Target, a GrlR family regulatory protein from Falsirhodobacter (possibly one domain of it): MIEGLYHAHFSTDKDQGDGVAYLQDGKLHGGDSAMYYRGTYSVDGDRFEADLEVGCHTENTPITSITGAEVARHKISGTVDGEKVVCKAQTDQSPSVELDLVLTPIA

Starting binder, a 119-residue nanobody: QVQLQESGGGLVQAGGSLRLSCAASGTIVSDLVIGWYRQAPGKQREWVAGINISGKTKYADFVKGRFTISRDNAKNTVFLQMNSLKPEDTAVYYCNRETVFPYYAPDPWGKGTQVTVSS

Predicted structure:
């Protein structure tokens, strides 16, 4: 898996969004127009796993009002497919939402 | 405007059962990912169970095997069947649309429905 900057495309049945993430030395940092992401990842063969903290970096706090928690935890598992990483994510605050994630290198 | 109303709570002895209802108005319930949450005094609200648009269900580990979530589209309602209730299940139960970061403020919480399990 190539280290560096990635486009992050995430989607559900009804919605989609895009962000960026930087992956190096088992650490992931990134964000989008509303949220930051930070945490750890590991790659074992083609298997990708990550554990992320996701929180709001502006005064719009949609995720934290569901449970009162300030941040959400995302558990991510996926497969390295060429240069892309194709993943599923589960968030602790809305576990019934099926969240797909695709990471694509930005040259 | 989406509105969800909880009902069906009450007082029950440990080992008993209750069925909670989450009635939707202003939308079709099958267009929503619906979760049940609960909040005991002095604790954060916690996710209990959910049902997605395709009808797949998920449960928190602390209720798995005891609670069953279901959806009745004709009644525009999601149910939570709670069996083998324990005193630890005592809380106000809420239903709401499950949302994913980062693009949605959650819908306002309803009043909830009180569940009290006596030992």
């Amino acid at each position: 898996m190539i280290e560096g900057l990635y486009h992050a495309h995430f989607s559900t049945d009804k919605d989609q969004g895009d962000g960026v993430a930087y992956l190096q030395d088992g650490k992931l940092h990134g964000g989008d127009s509303a949220m930051y992401y930070r945490g750890t990842y590991s790659v074992d063969g083609d298997r990708f796993e990550a554990d992320l903290e996701v929180g709001c970096h502006t005064e719009n706090t949609p995720i934290t009002s569901i449970t009162g928690a300030e941040v959400a935890r995302h558990k991510i598992s996926g497969t390295v497919d060429g240069e892309k990483v194709v993943c599923k994510a589960q968030t602790d605050q809305s576990p019934s939402v099926e969240l797909d994630l695709v990471l694509t290198p930005i040259a | 405007q989406v509105q969800l109303q909880e009902s069906g709570g009450g007082l029950v002895q440990a080992g008993g059962s209750l069925r909670l209802s989450c009635a939707a108005s202003g939308t079709i319930v099958s267009d929503l990912v619906i979760g049940w949450y609960r909040q005991a005094p002095g604790k954060q609200r916690e996710w209990v169970a959910g049902i997605n648009i395709s009808g797949k269900t998920k449960y928190a580990d602390f209720v798995k095997g005891r609670f069953t979530i279901s959806r009745d589209n004709a009644k525009n309602t999601v149910f939570l069947q709670m069996n083998s209730l324990k005193p630890e299940d005592t809380a106000v139960y809420y239903c709401n649309r499950e949302t994913v970061f980062p693009y949605y403020a959650p819908d306002p919480w309803g009043k909830g429905t009180q569940v009290t399990v006596s030992s």

The site is mostly loops. On the target, these are the charged stretch T12 to D15, S33 and A34, part of T61 to T67, and Q93 to E98, with M35, T91 and L99 on adjoining strands. The nanobody reaches the site with all three CDRs and with framework residues Y37, R45, W47 and W109. Numbering is sequential along each chain and follows no antibody scheme.

Every structure and binding effect described here is computed, and none has been measured. Each variant makes several changes to the running best, initially the starting nanobody, and is compared with it.

The first variant is K58I/E98G/P102Q. In the nanobody's CDR2, K58 hydrogen-bonds to the backbone of target P95. In its CDR3, E98 lies against target S94 and S96 and hydrogen-bonds to S96, while P102 rests on target A34 and M35. The variant is predicted to weaken binding greatly and is dropped. It has no reliable placement on the target, perhaps because it gives up hydrogen bonds and proline's rigidity together.

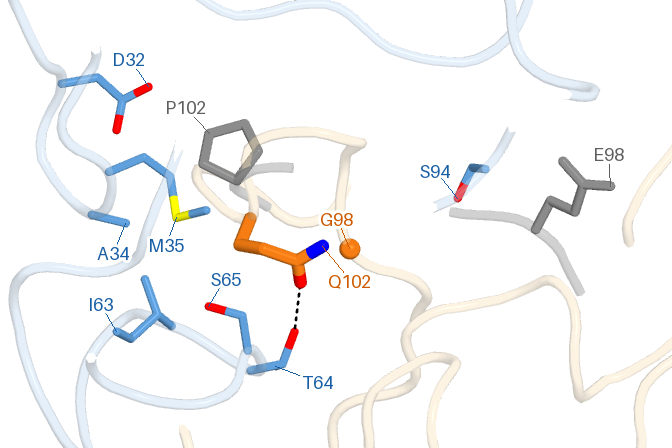
P102Q and E98G near target A34, M35 and S94, with old side chains gray, new ones orange and target residues blue. In every panel, a dashed line is a polar contact in that particular model; the text follows the consensus of the predictions, so the two can differ.

V33M/F101L/Y104H/P106L alters CDR1 residue V33, which touches target S96 and V97, and three CDR3 residues: F101 against target L99, Y104 hydrogen-bonded to target D15, and P106 against target P62. Affinity is expected to fall sharply, so the start remains the running best. The complex is too uncertain to show which change is responsible.

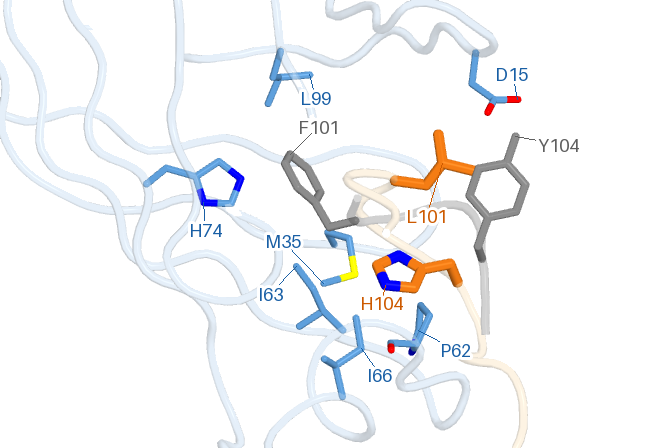
F101L and Y104H, laid onto the earlier design's pose, near target D15, M35 and L99.

In I53R/K58Y/T99D, the outgoing I53 of CDR2 leans on target K14, K58 bonds to the backbone of target P95, and T99 of CDR3 makes a backbone hydrogen bond with target S94. This is predicted to strengthen binding, and all three changes enter the running best. R53 forms a salt bridge with target D13 while still touching the like-charged K14. Y58 lies against target S96 and E98 and hydrogen-bonds to that glutamate. D99 keeps the backbone bond but brings a negative charge near target D15. In the framework, R45 gains contact with target I66, and Y37 loses its bond to the backbone of target Q93. The new salt bridge and tyrosine contacts plausibly outweigh the repulsions, though no change is tested alone.

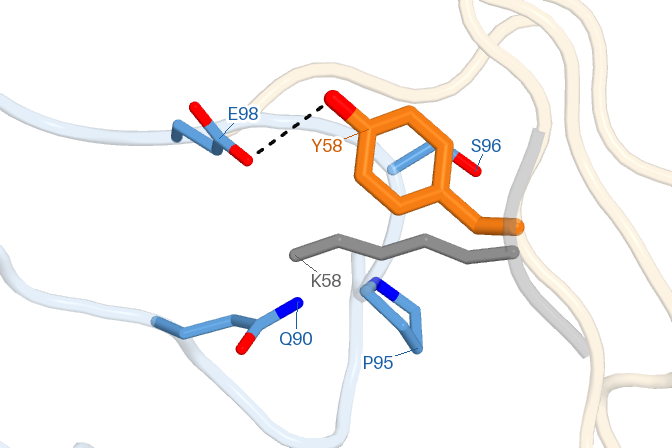
K58Y beside target P95, S96 and E98.

F101N/Y103K/Y104R/D107V is confined to CDR3. In the running best, F101 sits against target F10, T12, D15 and Q16, Y103 grazes target S33, Y104 rests on target D15, and D107 has no lasting contact. The changes are expected to enhance affinity and are all carried forward. N101 hydrogen-bonds to target D15, R104 forms a salt bridge with it, and K103 hydrogen-bonds to target S33. V107 makes no stable contact either, and framework Y37 recovers its bond to target Q93. An acidic, polar patch probably suits these hydrogen-bond donors and positive charges better than the aromatic rings.

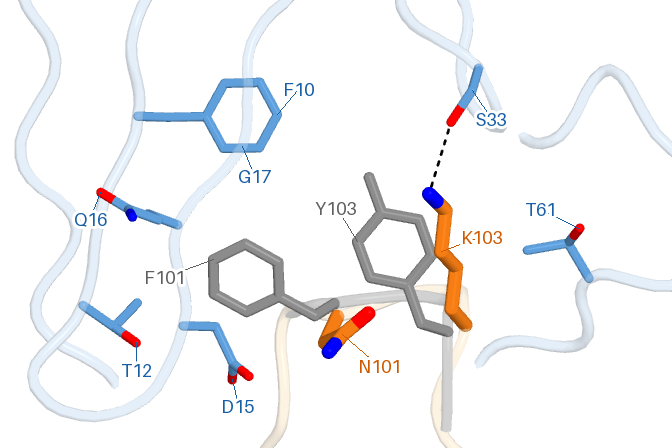
F101N and Y103K near target F10, D15 and S33.

R53Y/P102G/R104Y replaces the arginines paired with target D13 and D15, along with the proline on target A34 and M35. The modelled interface deteriorates markedly, and the variant is set aside. Y53 retains only the contact with target K14, Y104 offers target D15 a hydrogen bond in place of a salt bridge, and G102 just brushes target I63. Binder N101 also loses D15. Lost charge pairing and a looser CDR3 are likely causes, and a new bond from K103 to the backbone of target Q16 does not compensate.

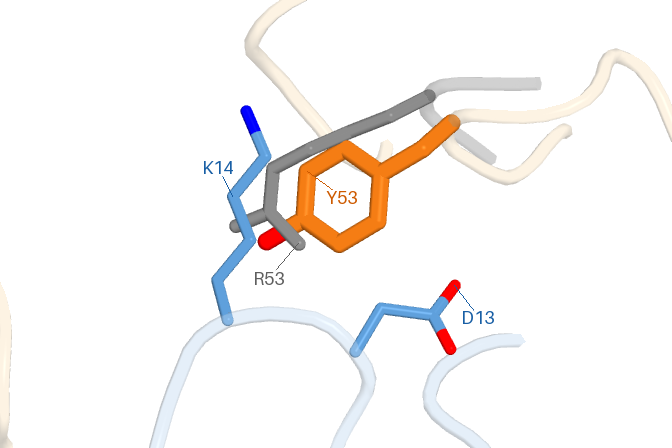
R53Y beside target D13 and K14.

Next comes D31I/I51L/Y58F/E98D. D31 in CDR1 and I51 in CDR2 only skim target K14 and S96, respectively. Y58 hydrogen-bonds to target E98, and the nanobody's own E98 to target S96. A large loss of affinity is predicted, with no dependable pose, and nothing is kept. Even conservative changes may matter here: phenylalanine lacks tyrosine's hydroxyl, and aspartate has a shorter reach than glutamate.

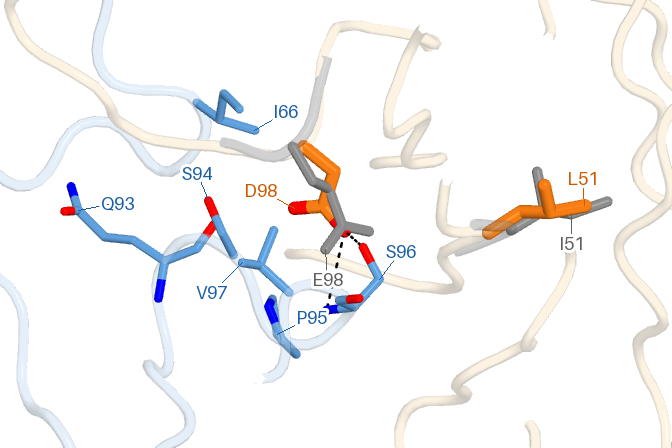
E98D and I51L near target S94, P95, S96 and V97.

D31E/R53H/P102V/R104D changes the aspartate at the edge of target K14, the arginines bridging to target D13 and D15, and the proline against target A34 and M35. It is expected to reduce affinity substantially and is discarded. E31 gains a salt bridge with target K14, but H53 trades the bridge to target D13 for a hydrogen bond, V102 loses target M35, and D104 finds no steady partner. Binder V100 also leaves target V97. An acid at position 104 is probably a poor match for target D15.

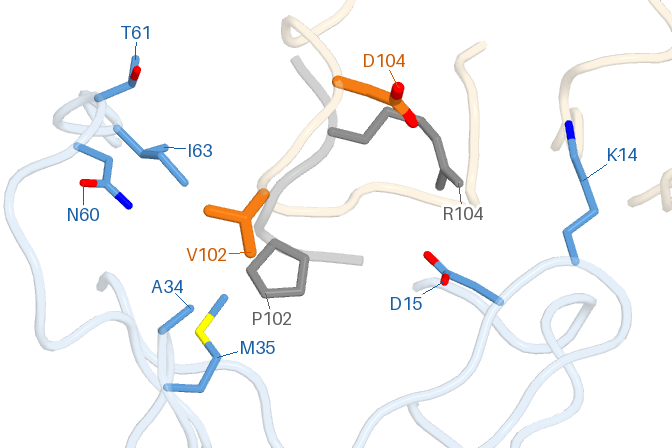
P102V and R104D near target D15, A34 and M35.

With V33W/R53Q/P102H/R104Y, the residues replaced are the valine on target S96 and V97, the proline on target A34 and M35, and both salt-bridging arginines. Predicted binding is far weaker, and the running best stands. No trustworthy complex emerges. Larger rings at 33 and 102 might crowd the surface just as the charge pairs are removed.

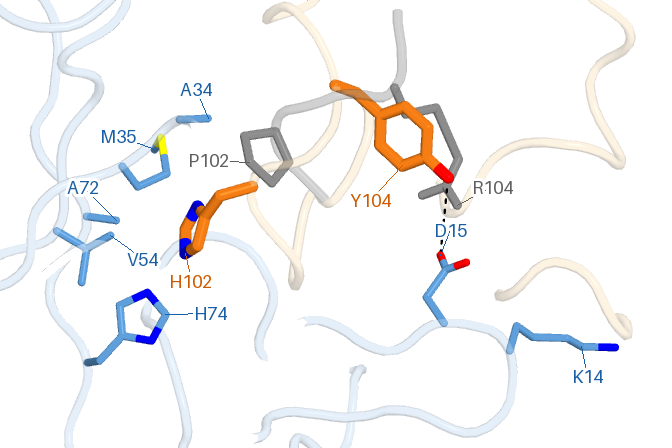
P102H and R104Y near target K14, D15, A34 and M35.

D31E/R53K/V100M/P106I revisits D31 near target K14 and R53 on target D13, and alters CDR3 residues V100 and P106, which touch target V97 and P62. The modelled interface deteriorates considerably, so the changes are dropped. The nanobody shifts, with M100 reaching target H74, T91, V97 and L99, and K53 pairing with target D15 instead of D13. Binder S54 picks up D13, but N101 loses D15, and neither E31 nor I106 holds a contact. The methionine's broader reach may come at the cost of the previous fit.

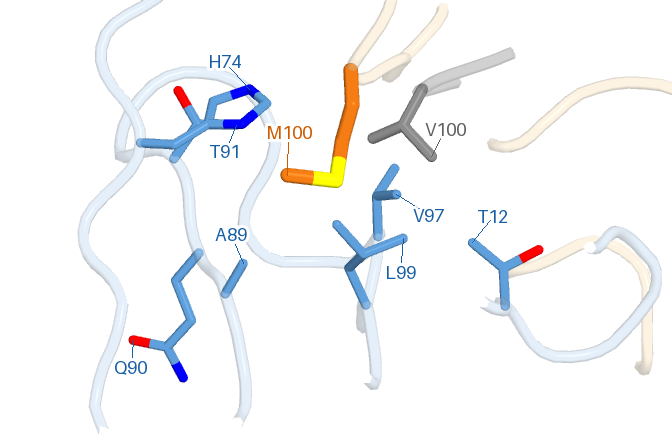
V100M among target H74, T91, V97 and L99.

In G50A/I51R/Y58V/R104I, CDR2 residues G50 and I51 lightly touch target S96, Y58 engages target S96 and E98, and R104 pairs with target D15. The combination is predicted to weaken binding severely and is not adopted. Its position on the target is unresolved, but neither valine at 58 nor isoleucine at 104 could supply the old side-chain bonds.

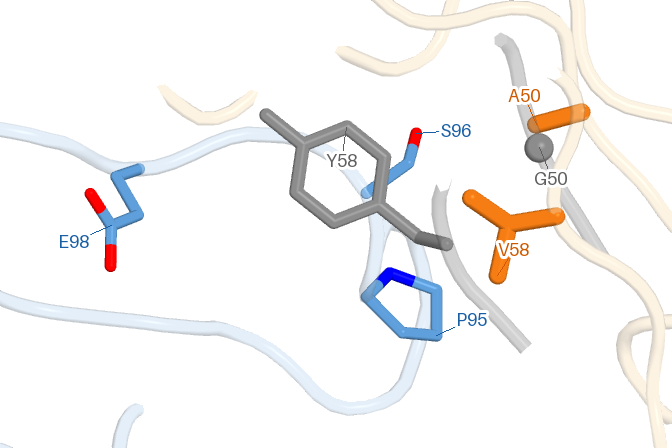
Y58V and G50A near target P95, S96 and E98.

Y58F/R97F/P102Y removes the hydroxyl bonded to target E98, a CDR3 arginine with no stable target contact, and the proline on target A34 and M35. Expected affinity drops steeply, leaving the running best unchanged. Without a credible pose, the missing hydroxyl cannot be separated from the added bulk at 102 or from an effect of F97 on loop shape.

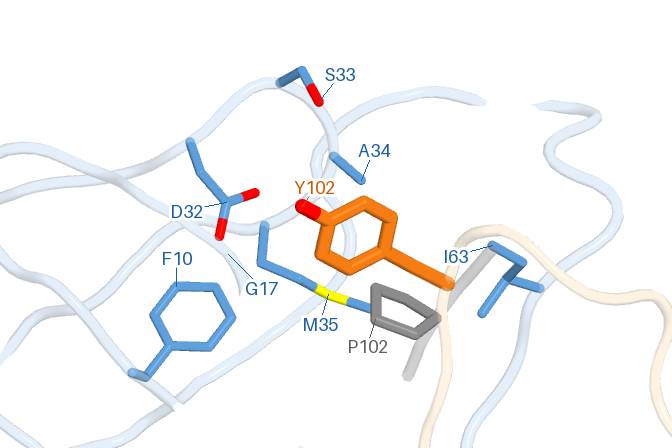
P102Y near target F10, S33, A34 and M35.

I51T/K56N/Y58H/K103S changes both CDR2 partners of target E98, the salt-bridging K56 and the hydrogen-bonding Y58. It also replaces I51 at the fringe of target S96 and K103, bonded to target S33. Binding is predicted to weaken greatly, and the variant is dropped. The pose is uncertain, and the shorter side chains may simply fall short of their partners.

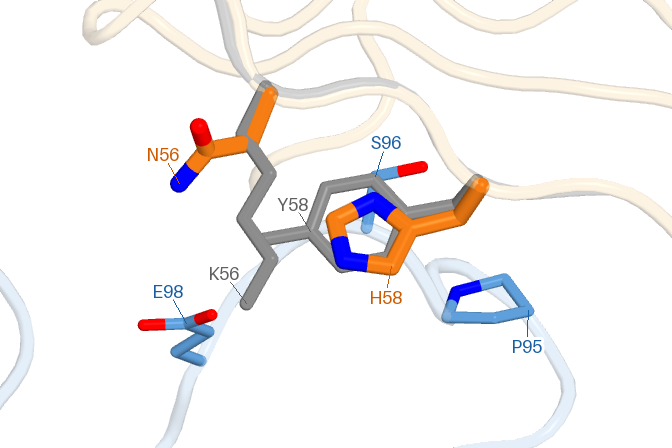
Y58H and K56N, laid onto the earlier design's pose, near target P95, S96 and E98.

V33K/Y58W/R97P replaces the valine against target S96 and V97, the tyrosine against target S96 and E98, and the arginine that has no steady partner. This is expected to reduce affinity by a wide margin and is not retained. No convincing complex forms. Lysine would put a charge against target V97, tryptophan needs more room, and proline could distort the base of CDR3.

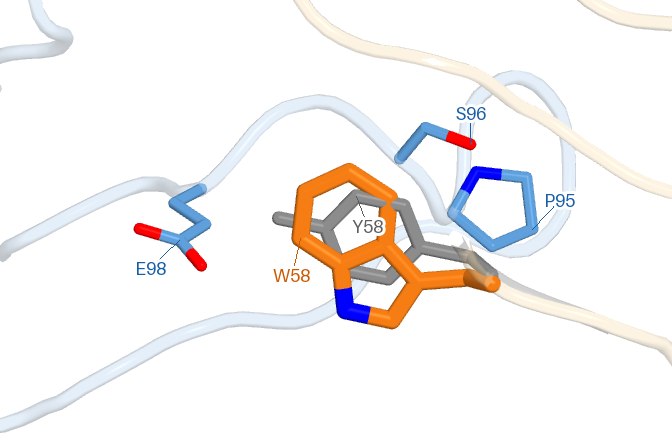
Y58W, laid onto the earlier design's pose, beside target P95, S96 and E98.

R53L/Y58H/R104Q/P106L alters the residues contacting target D13, E98, D15 and P62, respectively. Much weaker binding is predicted, and the running best stays. The model gives no secure placement, plausibly because partners of three target acids change at once.

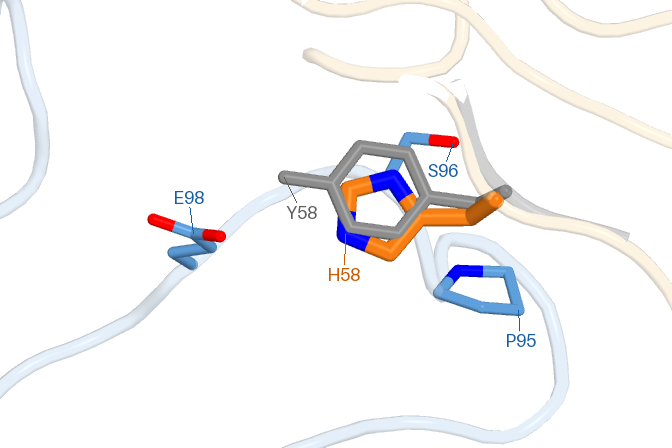
Y58H beside target P95, S96 and E98.

I51T/N52I/N101T/R104N combines two CDR2 positions that graze target S96 with the two CDR3 residues bonded to target D15. The predicted loss of affinity is large, and none of the changes is kept. The binding geometry is unclear, although threonine and asparagine, while polar, could not reproduce the salt bridge to target D15.

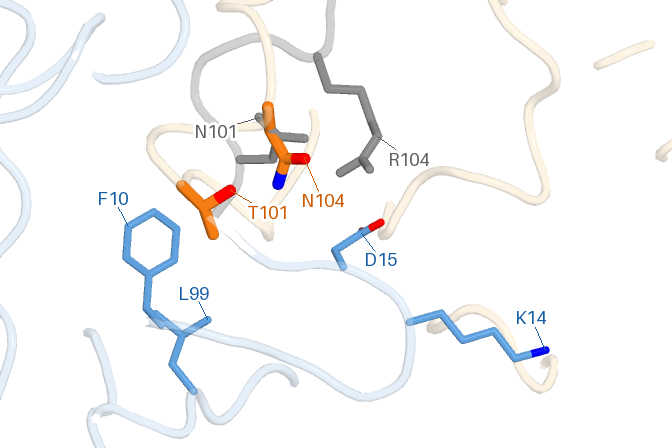
N101T and R104N near target F10, K14, D15 and L99.

In N52L/Y58S/N101I/P102I, the old residues skim target S96, bond to target E98, bond to target D15, and rest on target A34 and M35, in that order. The variant is expected to reduce affinity sharply and is set aside. It yields no reliable pose. Serine lacks tyrosine's ring and reach, and isoleucine's side chain cannot hydrogen-bond to target D15, either of which might contribute.

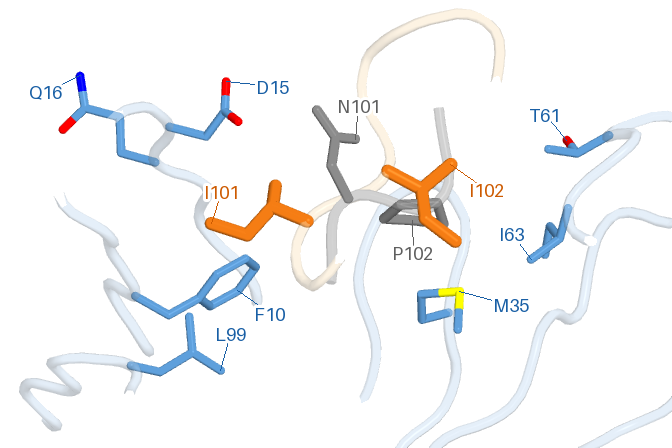
N101I and P102I near target F10, D15, M35 and I63.

Y58N/N101K/K103N/R104H changes the hydrogen-bond partners of target E98, D15 and S33, plus the arginine paired with D15. The modelled interface deteriorates greatly, and the running best holds. In a shifted pose, N58 only brushes target P95 and S96, K101 touches target D15 without a salt bridge, N103 bonds to target D32, and H104 has no lasting contact. Binder D31 gains a bridge to target K14, while V100 and P102 lose target V97 and A34. Moving the positive charges along CDR3 apparently does not preserve their pairing, at least alongside Y58N.

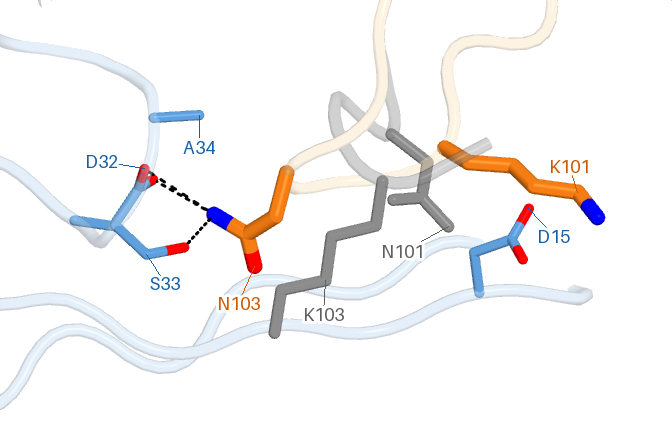
K103N and N101K near target D15, D32 and S33, with the old binder laid onto the new pose.

I51H/R53N/E98L replaces the isoleucine bordering target S96, the arginine paired with target D13, and the CDR3 glutamate bonded to target S96. It is predicted to weaken binding drastically and is dropped. The complex is poorly defined, possibly because polar anchors on two separate target loops go together.

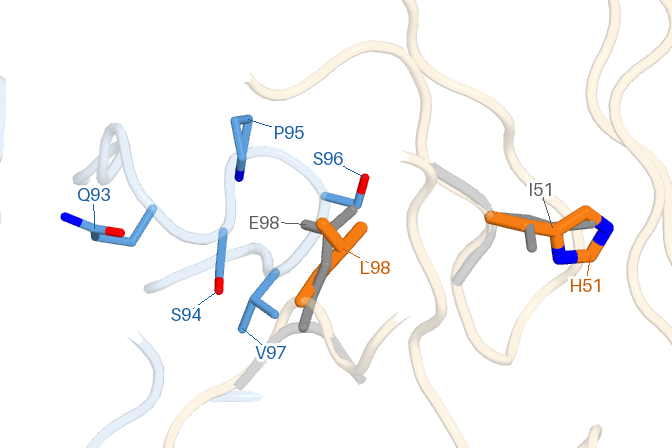
E98L and I51H, laid onto the earlier design's pose, near target S94, P95 and S96.

The best design overall is the fourth variant, which carries I53R/K58Y/T99D/F101N/Y103K/Y104R/D107V relative to the start. Its predicted binding is far stronger than the starting nanobody's, with moderate confidence in the modelled interface.

Final sequence: QVQLQESGGGLVQAGGSLRLSCAASGTIVSDLVIGWYRQAPGKQREWVAGINRSGKTYYADFVKGRFTISRDNAKNTVFLQMNSLKPEDTAVYYCNREDVNPKRAPVPWGKGTQVTVSS

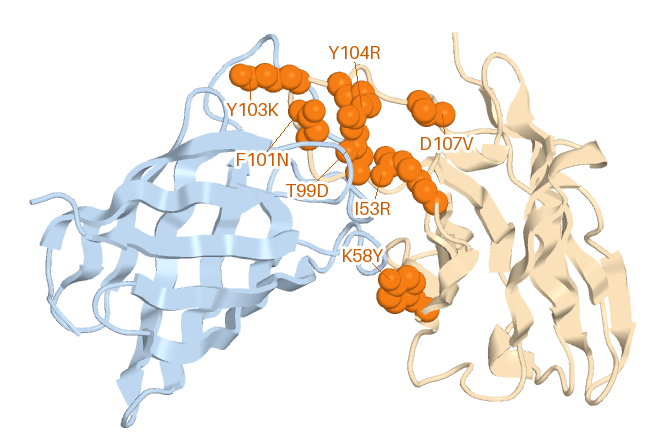
The final complex, with the target pale blue, the binder pale orange and side chains that differ from the start as orange spheres.

For this target, the predictions favor positive charges and hydrogen-bond donors facing its acids. Binder R53 pairs with target D13, binder N101 and R104 with target D15, and binder K56 and Y58 with target E98, while binder K103 bonds to target S33. They also favor keeping a close fit to the target's S94 to V97 loop, through the binder's hydrogen-bonding glutamate at 98, the backbone at 99, small hydrophobic V33 and V100, and framework W47. Binder prolines 102 and 106 cover target A34, M35 and P62, and framework Y37 holds target I66 and Q93.

The predictions argue against replacing either interface arginine, even with lysine at 53, against exchanging Y58 even for another aromatic, and against altering binder E98 or either proline. Larger residues at 33 and changes at 50 to 52 also appear only in variants that fare much worse. Because changes always come in groups, these are preferences inferred from combinations. Support is thinnest for binder V107, which has no steady target contact, and D99, whose charge sits close to target D15.